A nanobody against a halobacterial output domain

The nanobody covered a patch of helix, strand and loop on a bacterial halobacterial output domain-containing protein. This surface mixed acidic and basic side chains with hydrophobic ones and exposed backbone.

Target sequence: MPEERIRCYTPTPGKQPTTIHLWKYMAVRDAILQVVPKEPPGIEAQDLPGLVAAQLSEETLGNLGSVPWYTTTVRLHMEVDGELVRVAGLMPQHIIRGE

Starting nanobody: EVQLVESGGGLVQPGGSLRLSCAASGRIDDDYNLAWFRQAPGQEREFVAGILLSSGIRLYADSVRGRFTNSRDNSKNTLYLQMNSLRAEDTAVYYCAAVRRGANFRYSDPKDYDYWGQGTLVTVSS

Folding the sequences together gives this model.
């Protein structure tokens, strides 16, 4: 279980996926789901790493690695899966949940 | 381009089981996200179950969680929906739907899916 991995894709065509430990993916995904609302305008994508850091336990933060890097990596794969959706017409970029 | 064909629907008693299939043409693992939706008479299509592209994470509507299980047969380009403990409220036409990988979409919103099968009718009646 601690060694299980997930291949994280991005919405950008042609970019190679990145493989991370599944427990890191799930911890960051759970944090993202806690802070991203279902309804527009959502939150600014650039604010997400700080919001995720605030949701994670001290134990998780100590073992995760770079919060900004993992937050972006997980967010982009969640967009590929339709769990997060970019809000049309908003600048800077905003996201909402696909639920 | 993808074509989707559902099968396996039928009449079943409450508490019974059915397995639905969605046969896809093309490369569903590489290019498309797939989901199951259903539509009861007089209602809008509603999300039932989704399969995340590479994560192994499965998404279910709250109304079916614990009773329905989606799965994939890698050799047949086919998705399955195992439906157990069926209830009258599960009566609907069940659809398989697809959207391109990398599209900006809501997984639960039928308006965001581009390709649809013809549907297969499931009737749960005593």
């Amino acid at each position: 279980m601690p060694e299980e991995r997930i291949r994280c894709y991005t919405p950008t065509p042609g970019k190679q996926p990145t493989t991370i430990h599944l427990w890191k993916y799930m911890a960051v995904r759970d944090a993202i789901l806690q802070v991203v609302p279902k309804e527009p305008p959502g939150i600014e994508a650039q604010d997400l790493p700080g919001l995720v850091a605030a949701q994670l336990s001290e134990e998780t933060l100590g073992n995760l690695g770079s919060v900004p890097w993992y937050t972006t990596t997980v967010r982009l794969h969640m967009e590929v899966d339709g769990e997060l959706v970019r809000v049309a017409g908003l600048m800077p970029q905003h996201i909402i949940r696909g639920e | 381009e993808v074509q989707l064909v559902e099968s396996g629907g039928g009449l079943v008693q409450p508490g019974g089981s059915l397995r639905l299939s969605c046969a896809a043409s093309g490369r569903i693992d590489d290019d498309y996200n797939l989901a199951w939706f259903r539509q009861a008479p007089g209602q809008e299509r509603e999300f039932v179950a989704g399969i995340l592209l590479s994560s192994g994470i499965r998404l279910y509507a709250d109304s079916v969680r614990g009773r329905f299980t989606n799965s994939r047969d890698n050799s047949k380009n086919t998705l399955y929906l195992q439906m157990n403990s069926l209830r009258a409220e599960d009566t609907a036409v069940y659809y398989c739907a697809a959207v391109r990988r990398g599209a900006n979409f809501r997984y639960s919103d039928p308006k965001d899916y581009d390709y649809w099968g013809q549907g297969t009718l499931v009737t749960v009646s005593s």

All structures and outcomes here were computed, with no affinity measured. Residues are numbered sequentially along each chain, without an antibody numbering scheme. Every swap was made in the binder, on the best design so far, called the reference.

Round 1 combined R101P, F105D and S108T in CDR3. R101 had rested against target Y9 and V80, F105 against target D81 and G82, and S108 had hydrogen-bonded to target G98. With these swaps, predicted affinity fell sharply, and they were dropped. No reliable pose emerged. Proline may have constrained the loop, or aspartate repelled target D81, but the effects could not be separated.

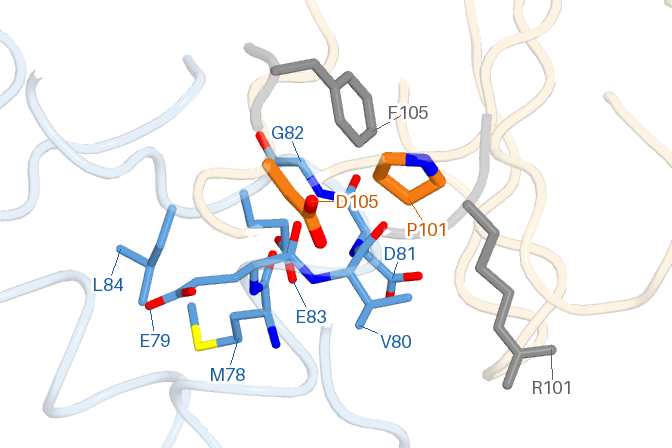
F105D and R101P on the reference pose near target V80, D81 and G82, with old side chains gray, new ones orange and target residues blue. The close-ups each come from a single predicted structure, whose polar contacts are dashed; the text goes by what most predictions agree on, which may be fewer bonds.

Round 2 brought R100E, N104G and F105M. R100 had no lasting contact, N104 had hydrogen-bonded to the backbone of target R86, and F105 lay against target D81 and G82. According to the model, the trio probably enhanced recognition, and it became the reference. E100 made no lasting contact either, G104 grazed target E79, and M105 grazed target G82 and V85. Binder D62 gained a salt bridge to target K38 and binder R101 settled against target D81, while binder R106 and S108 lost backbone hydrogen bonds to target R97 and G98. The loop may have reseated more favorably, though no single swap could be credited.

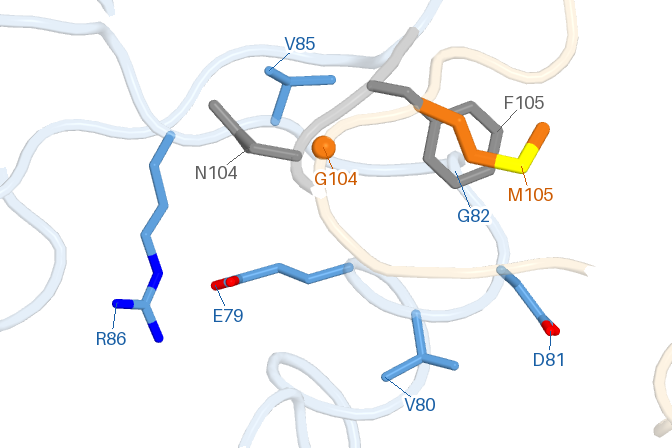
F105M and N104G near target E79, G82, V85 and R86.

Round 3 tried R101Y, replacing an arginine that now touched target V80 and formed a salt bridge with target D81. Following the swap, the target was predicted to be bound far worse, and arginine stayed. The pose became uncertain, perhaps because a rigid, neutral ring could not replace a flexible cation beside an acidic patch.

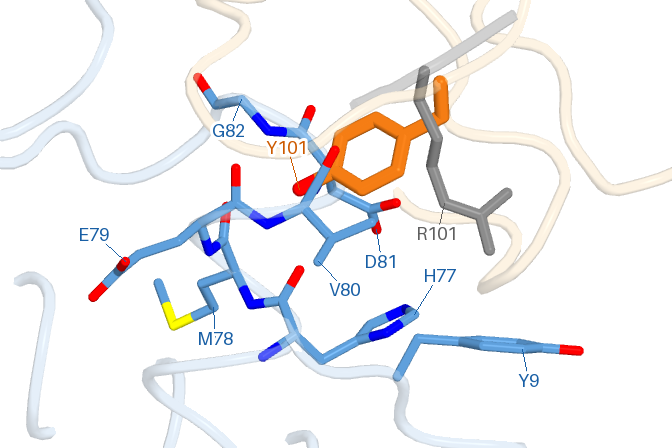
R101Y on the reference pose near target Y9, V80 and D81.

Round 4 made I57V in CDR2, where isoleucine lay against target M26 and R29. The change seemed to do little to predicted binding and was not kept. Valine reached the same residues, suggesting that the extra carbon was dispensable.

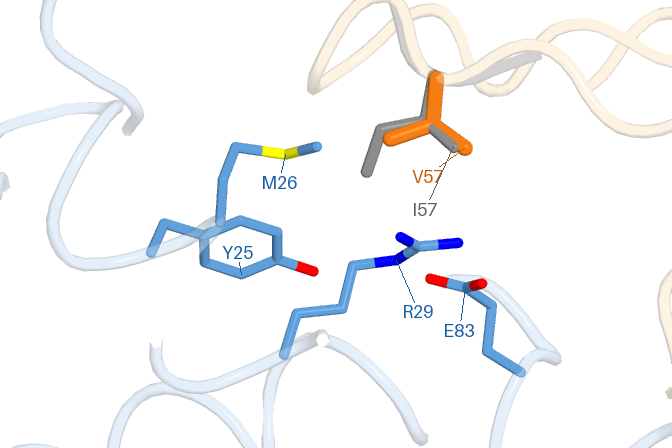
I57V beside target M26 and R29.

Round 5 made L52V, shortening a CDR2 leucine that leaned on target D81 and E83. In the calculations, this appeared to compromise binding severely, so leucine remained. No dependable pose was found. Valine, shorter and branched nearer the backbone, probably could not reach the nonpolar stems of those acidic side chains as leucine did.

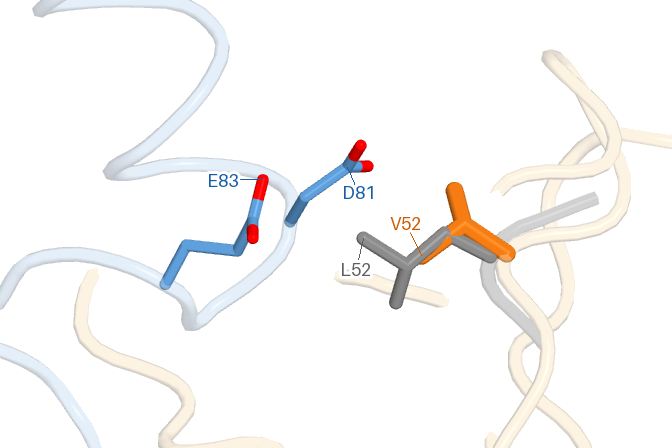
L52V on the reference pose beside target D81 and E83.

Round 6 joined R101F, G104Y and M105K. R101 had paired with target D81, while G104 brushed target E79 and M105 brushed target G82 and V85. With these swaps, expected affinity dropped steeply, and the reference stood. The model could not place the binder with confidence. Losing the arginine may have been enough, as in round 3, though the other swaps could have contributed.

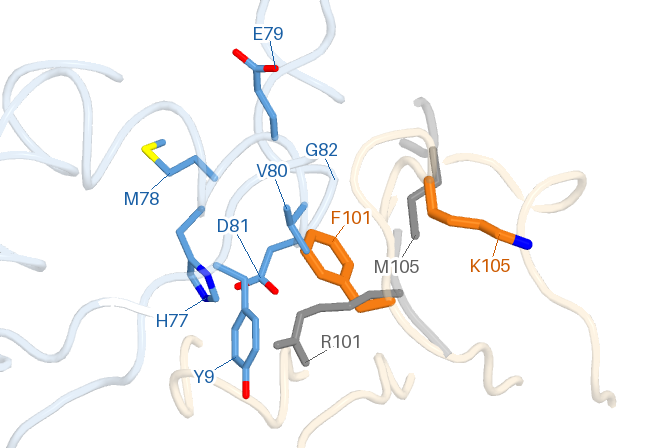
R101F and M105K on the reference pose near target V80, D81 and G82.

Round 7 combined S55G, L59D and G104P. All the old residues made glancing contacts: S55 with target I6, L59 with target R29 and E83, and G104 with target E79. According to the model, the set probably impaired recognition greatly, and it was discarded. With no settled pose, altered loop flexibility and a new negative charge near target E83 were only possible explanations.

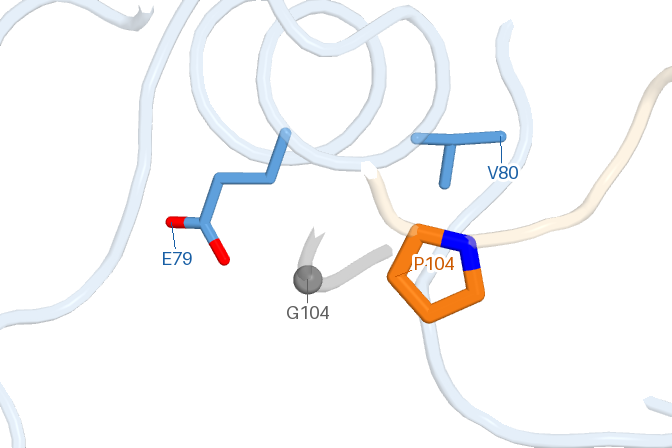
G104P on the reference pose near target E79 and V80.

Round 8 tested S55V, at the serine that skimmed target I6. Following the swap, modelled binding was far worse than for the reference, and serine stayed. No convincing pose formed. So slight a contact did not explain this, but the CDR2 turn may have needed a small polar residue.

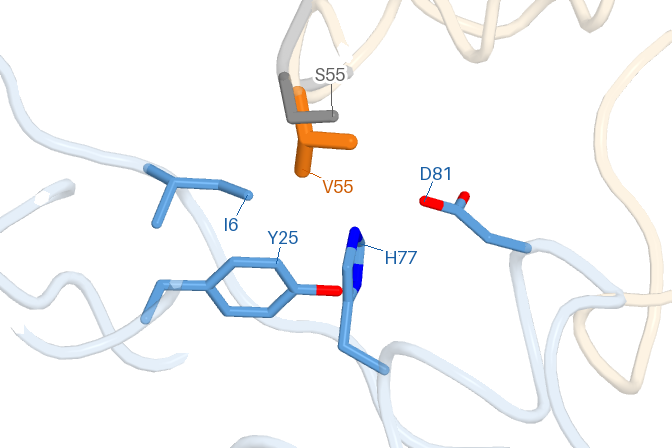
S55V on the reference pose near target I6, Y25 and H77.

Round 9 introduced D30I, S54D and R106G. D30 had no stable contact, S54 hydrogen-bonded to target H77 and D81, and R106 lay across target V85 and G98. The changes seemed to hurt predicted binding badly and were rejected. The pose was unresolved. Aspartate beside target D81 and the loss of arginine's long packing surface were both plausible causes.

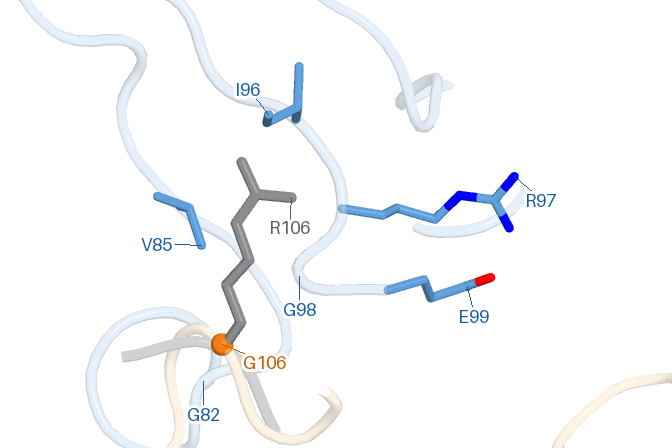
R106G on the reference pose near target V85, R97 and G98.

Round 10 combined L52K, L59E and G104R. L52 had rested on target D81 and E83, L59 had grazed target R29 and E83, and G104 target E79. In the calculations, the set appeared to weaken binding greatly and was set aside. No trustworthy pose resulted. Lysine might seem suited to acidic neighbors, but position 52 may have depended on leucine's shape, although this round could not isolate that.

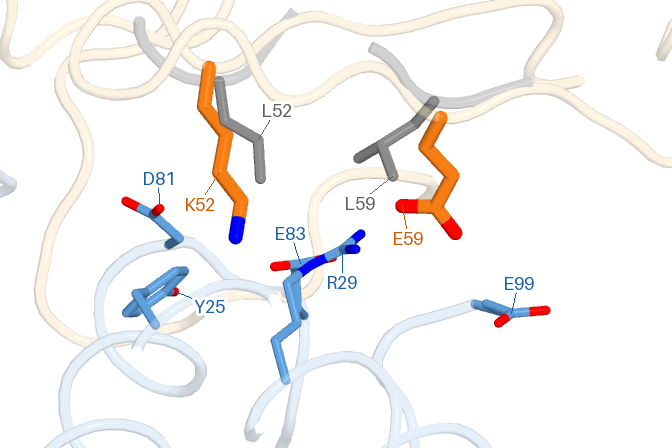
L52K and L59E on the reference pose near target R29, D81 and E83.

Round 11 made D112N, at a CDR3 aspartate with no persistent target contact. With this swap, predicted affinity rose sharply, and the variant became the reference. N112 had no persistent contact either, but binder D31 in CDR1 gained a salt bridge to target R7, along with a hydrogen bond and packing against target Y9. Binder N33 lost its hydrogen bond to the backbone of target D81, binder S54 its bond to that same residue, and binder D62 its salt bridge to target K38. The effect was presumably indirect, with removal of a charge shifting the loops or easing repulsion from the target's acidic patch.

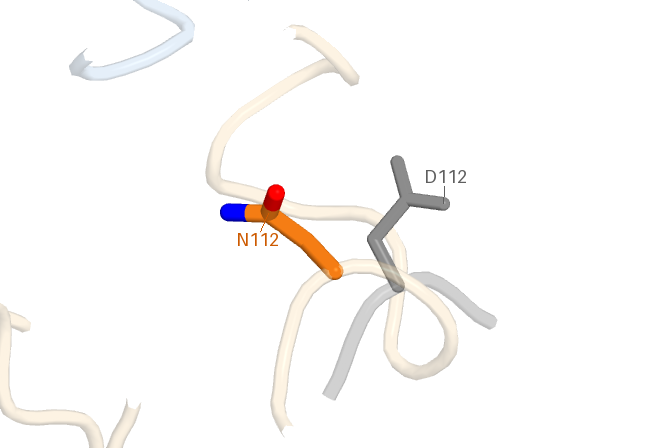
D112N, with no target residue close enough to be drawn.

Round 12 tried D31E, lengthening the aspartate that now engaged target R7 and Y9. According to the model, recognition was probably left intact, and the reference was unchanged. Glutamate kept the same contacts, and binder D30 gained a salt bridge to target R7 without evident benefit. The carboxylate seemed to matter more than its reach.

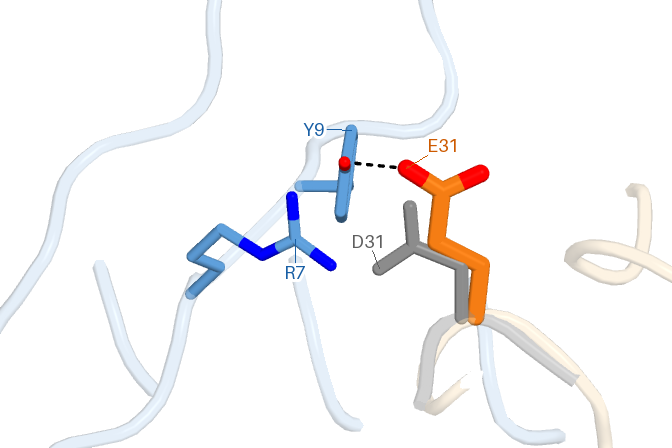
D31E beside target R7 and Y9.

Round 13 made S55R, where serine now lightly touched target I6, L22 and Y25. Following the swap, the target was expected to be bound far worse, so serine was retained. The binder had no clear placement. Since both valine and arginine fared poorly, this site probably had little room for anything larger than serine.

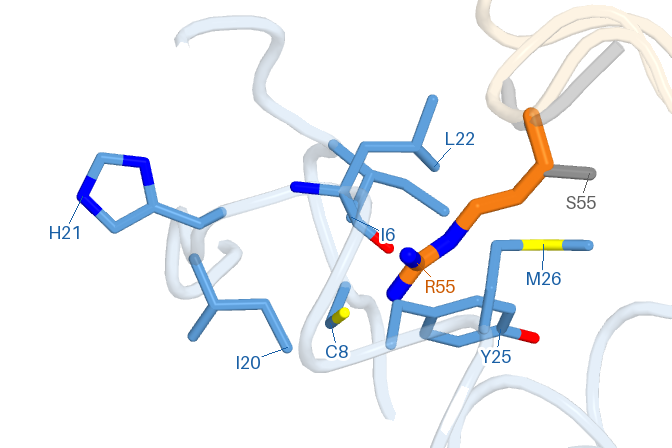
S55R on the reference pose near target I6, L22 and Y25.

Round 14 returned to R101Y, with the arginine now resting only on target Y9. The change seemed to hurt predicted binding greatly and was dropped. Again no reliable pose appeared. The salt bridge to target D81 was already absent, so its loss could not explain both results. Arginine's flexibility or overall charge may have mattered more.

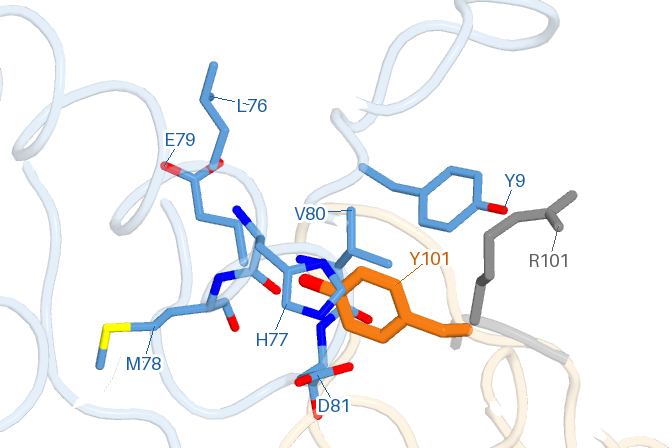
R101Y on the reference pose near target Y9, V80 and D81.

Round 15 combined A103S, M105I and S108R. A103 had brushed target V80, M105 target G82 and V85, and S108 target E99. In the calculations, the trio appeared to compromise binding severely and was not adopted. The pose was uncertain, and such faint contacts did not reveal why.

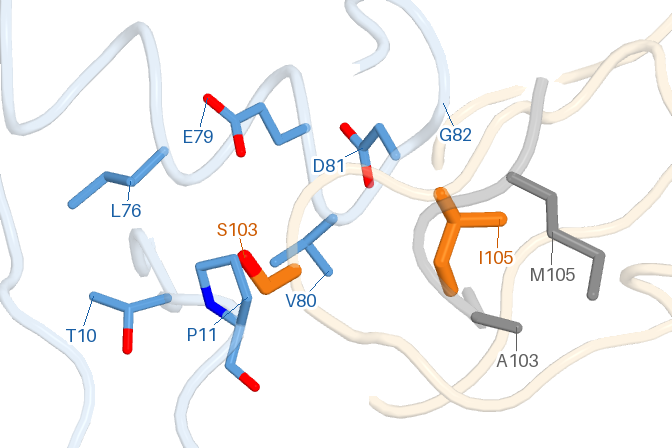
A103S and M105I on the reference pose near target V80 and G82.

Round 16 made Y107I. The tyrosine had lain against target G82, E83, G98 and E99, with a backbone-to-backbone hydrogen bond to G82. With this swap, predicted affinity fell steeply, and tyrosine stayed. No firm pose was found. A flat ring probably suited these glycine-containing loops better than a branched aliphatic side chain.

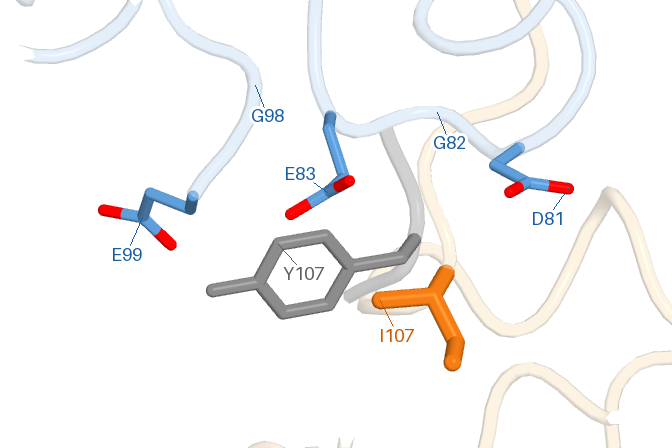
Y107I on the reference pose near target G82, E83, G98 and E99.

The best design overall was the reference from round 11, carrying R100E, N104G, F105M and D112N. It had a confidently modelled interface and was predicted to bind far better than the starting nanobody.

Final nanobody: EVQLVESGGGLVQPGGSLRLSCAASGRIDDDYNLAWFRQAPGQEREFVAGILLSSGIRLYADSVRGRFTNSRDNSKNTLYLQMNSLRAEDTAVYYCAAVERGAGMRYSDPKNYDYWGQGTLVTVSS

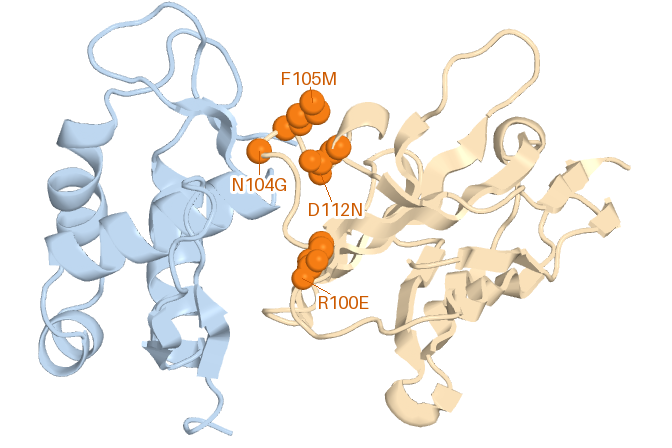
The final complex, with the target pale blue, the binder pale orange and side chains that differ from the start as orange spheres.

For this target, the predictions favored a binder with leucine at 52 against target D81 and E83, arginine at 101 against target Y9, and tyrosine at 107 across the target loops holding G82 and G98. Either acidic residue served at binder 31, facing target R7 and Y9, and either isoleucine or valine at binder 57, against target M26 and R29. Binder N33 and S54 supplied hydrogen bonds to target D81 and H77, and binder R106 lay along target V85 to G98, though none was tested alone. Away from the contacts, asparagine was preferred to aspartate at binder 112. The predictions argued against enlarging binder S55, shortening L52, putting an aromatic ring at 101 or trading the ring at 107 for isoleucine.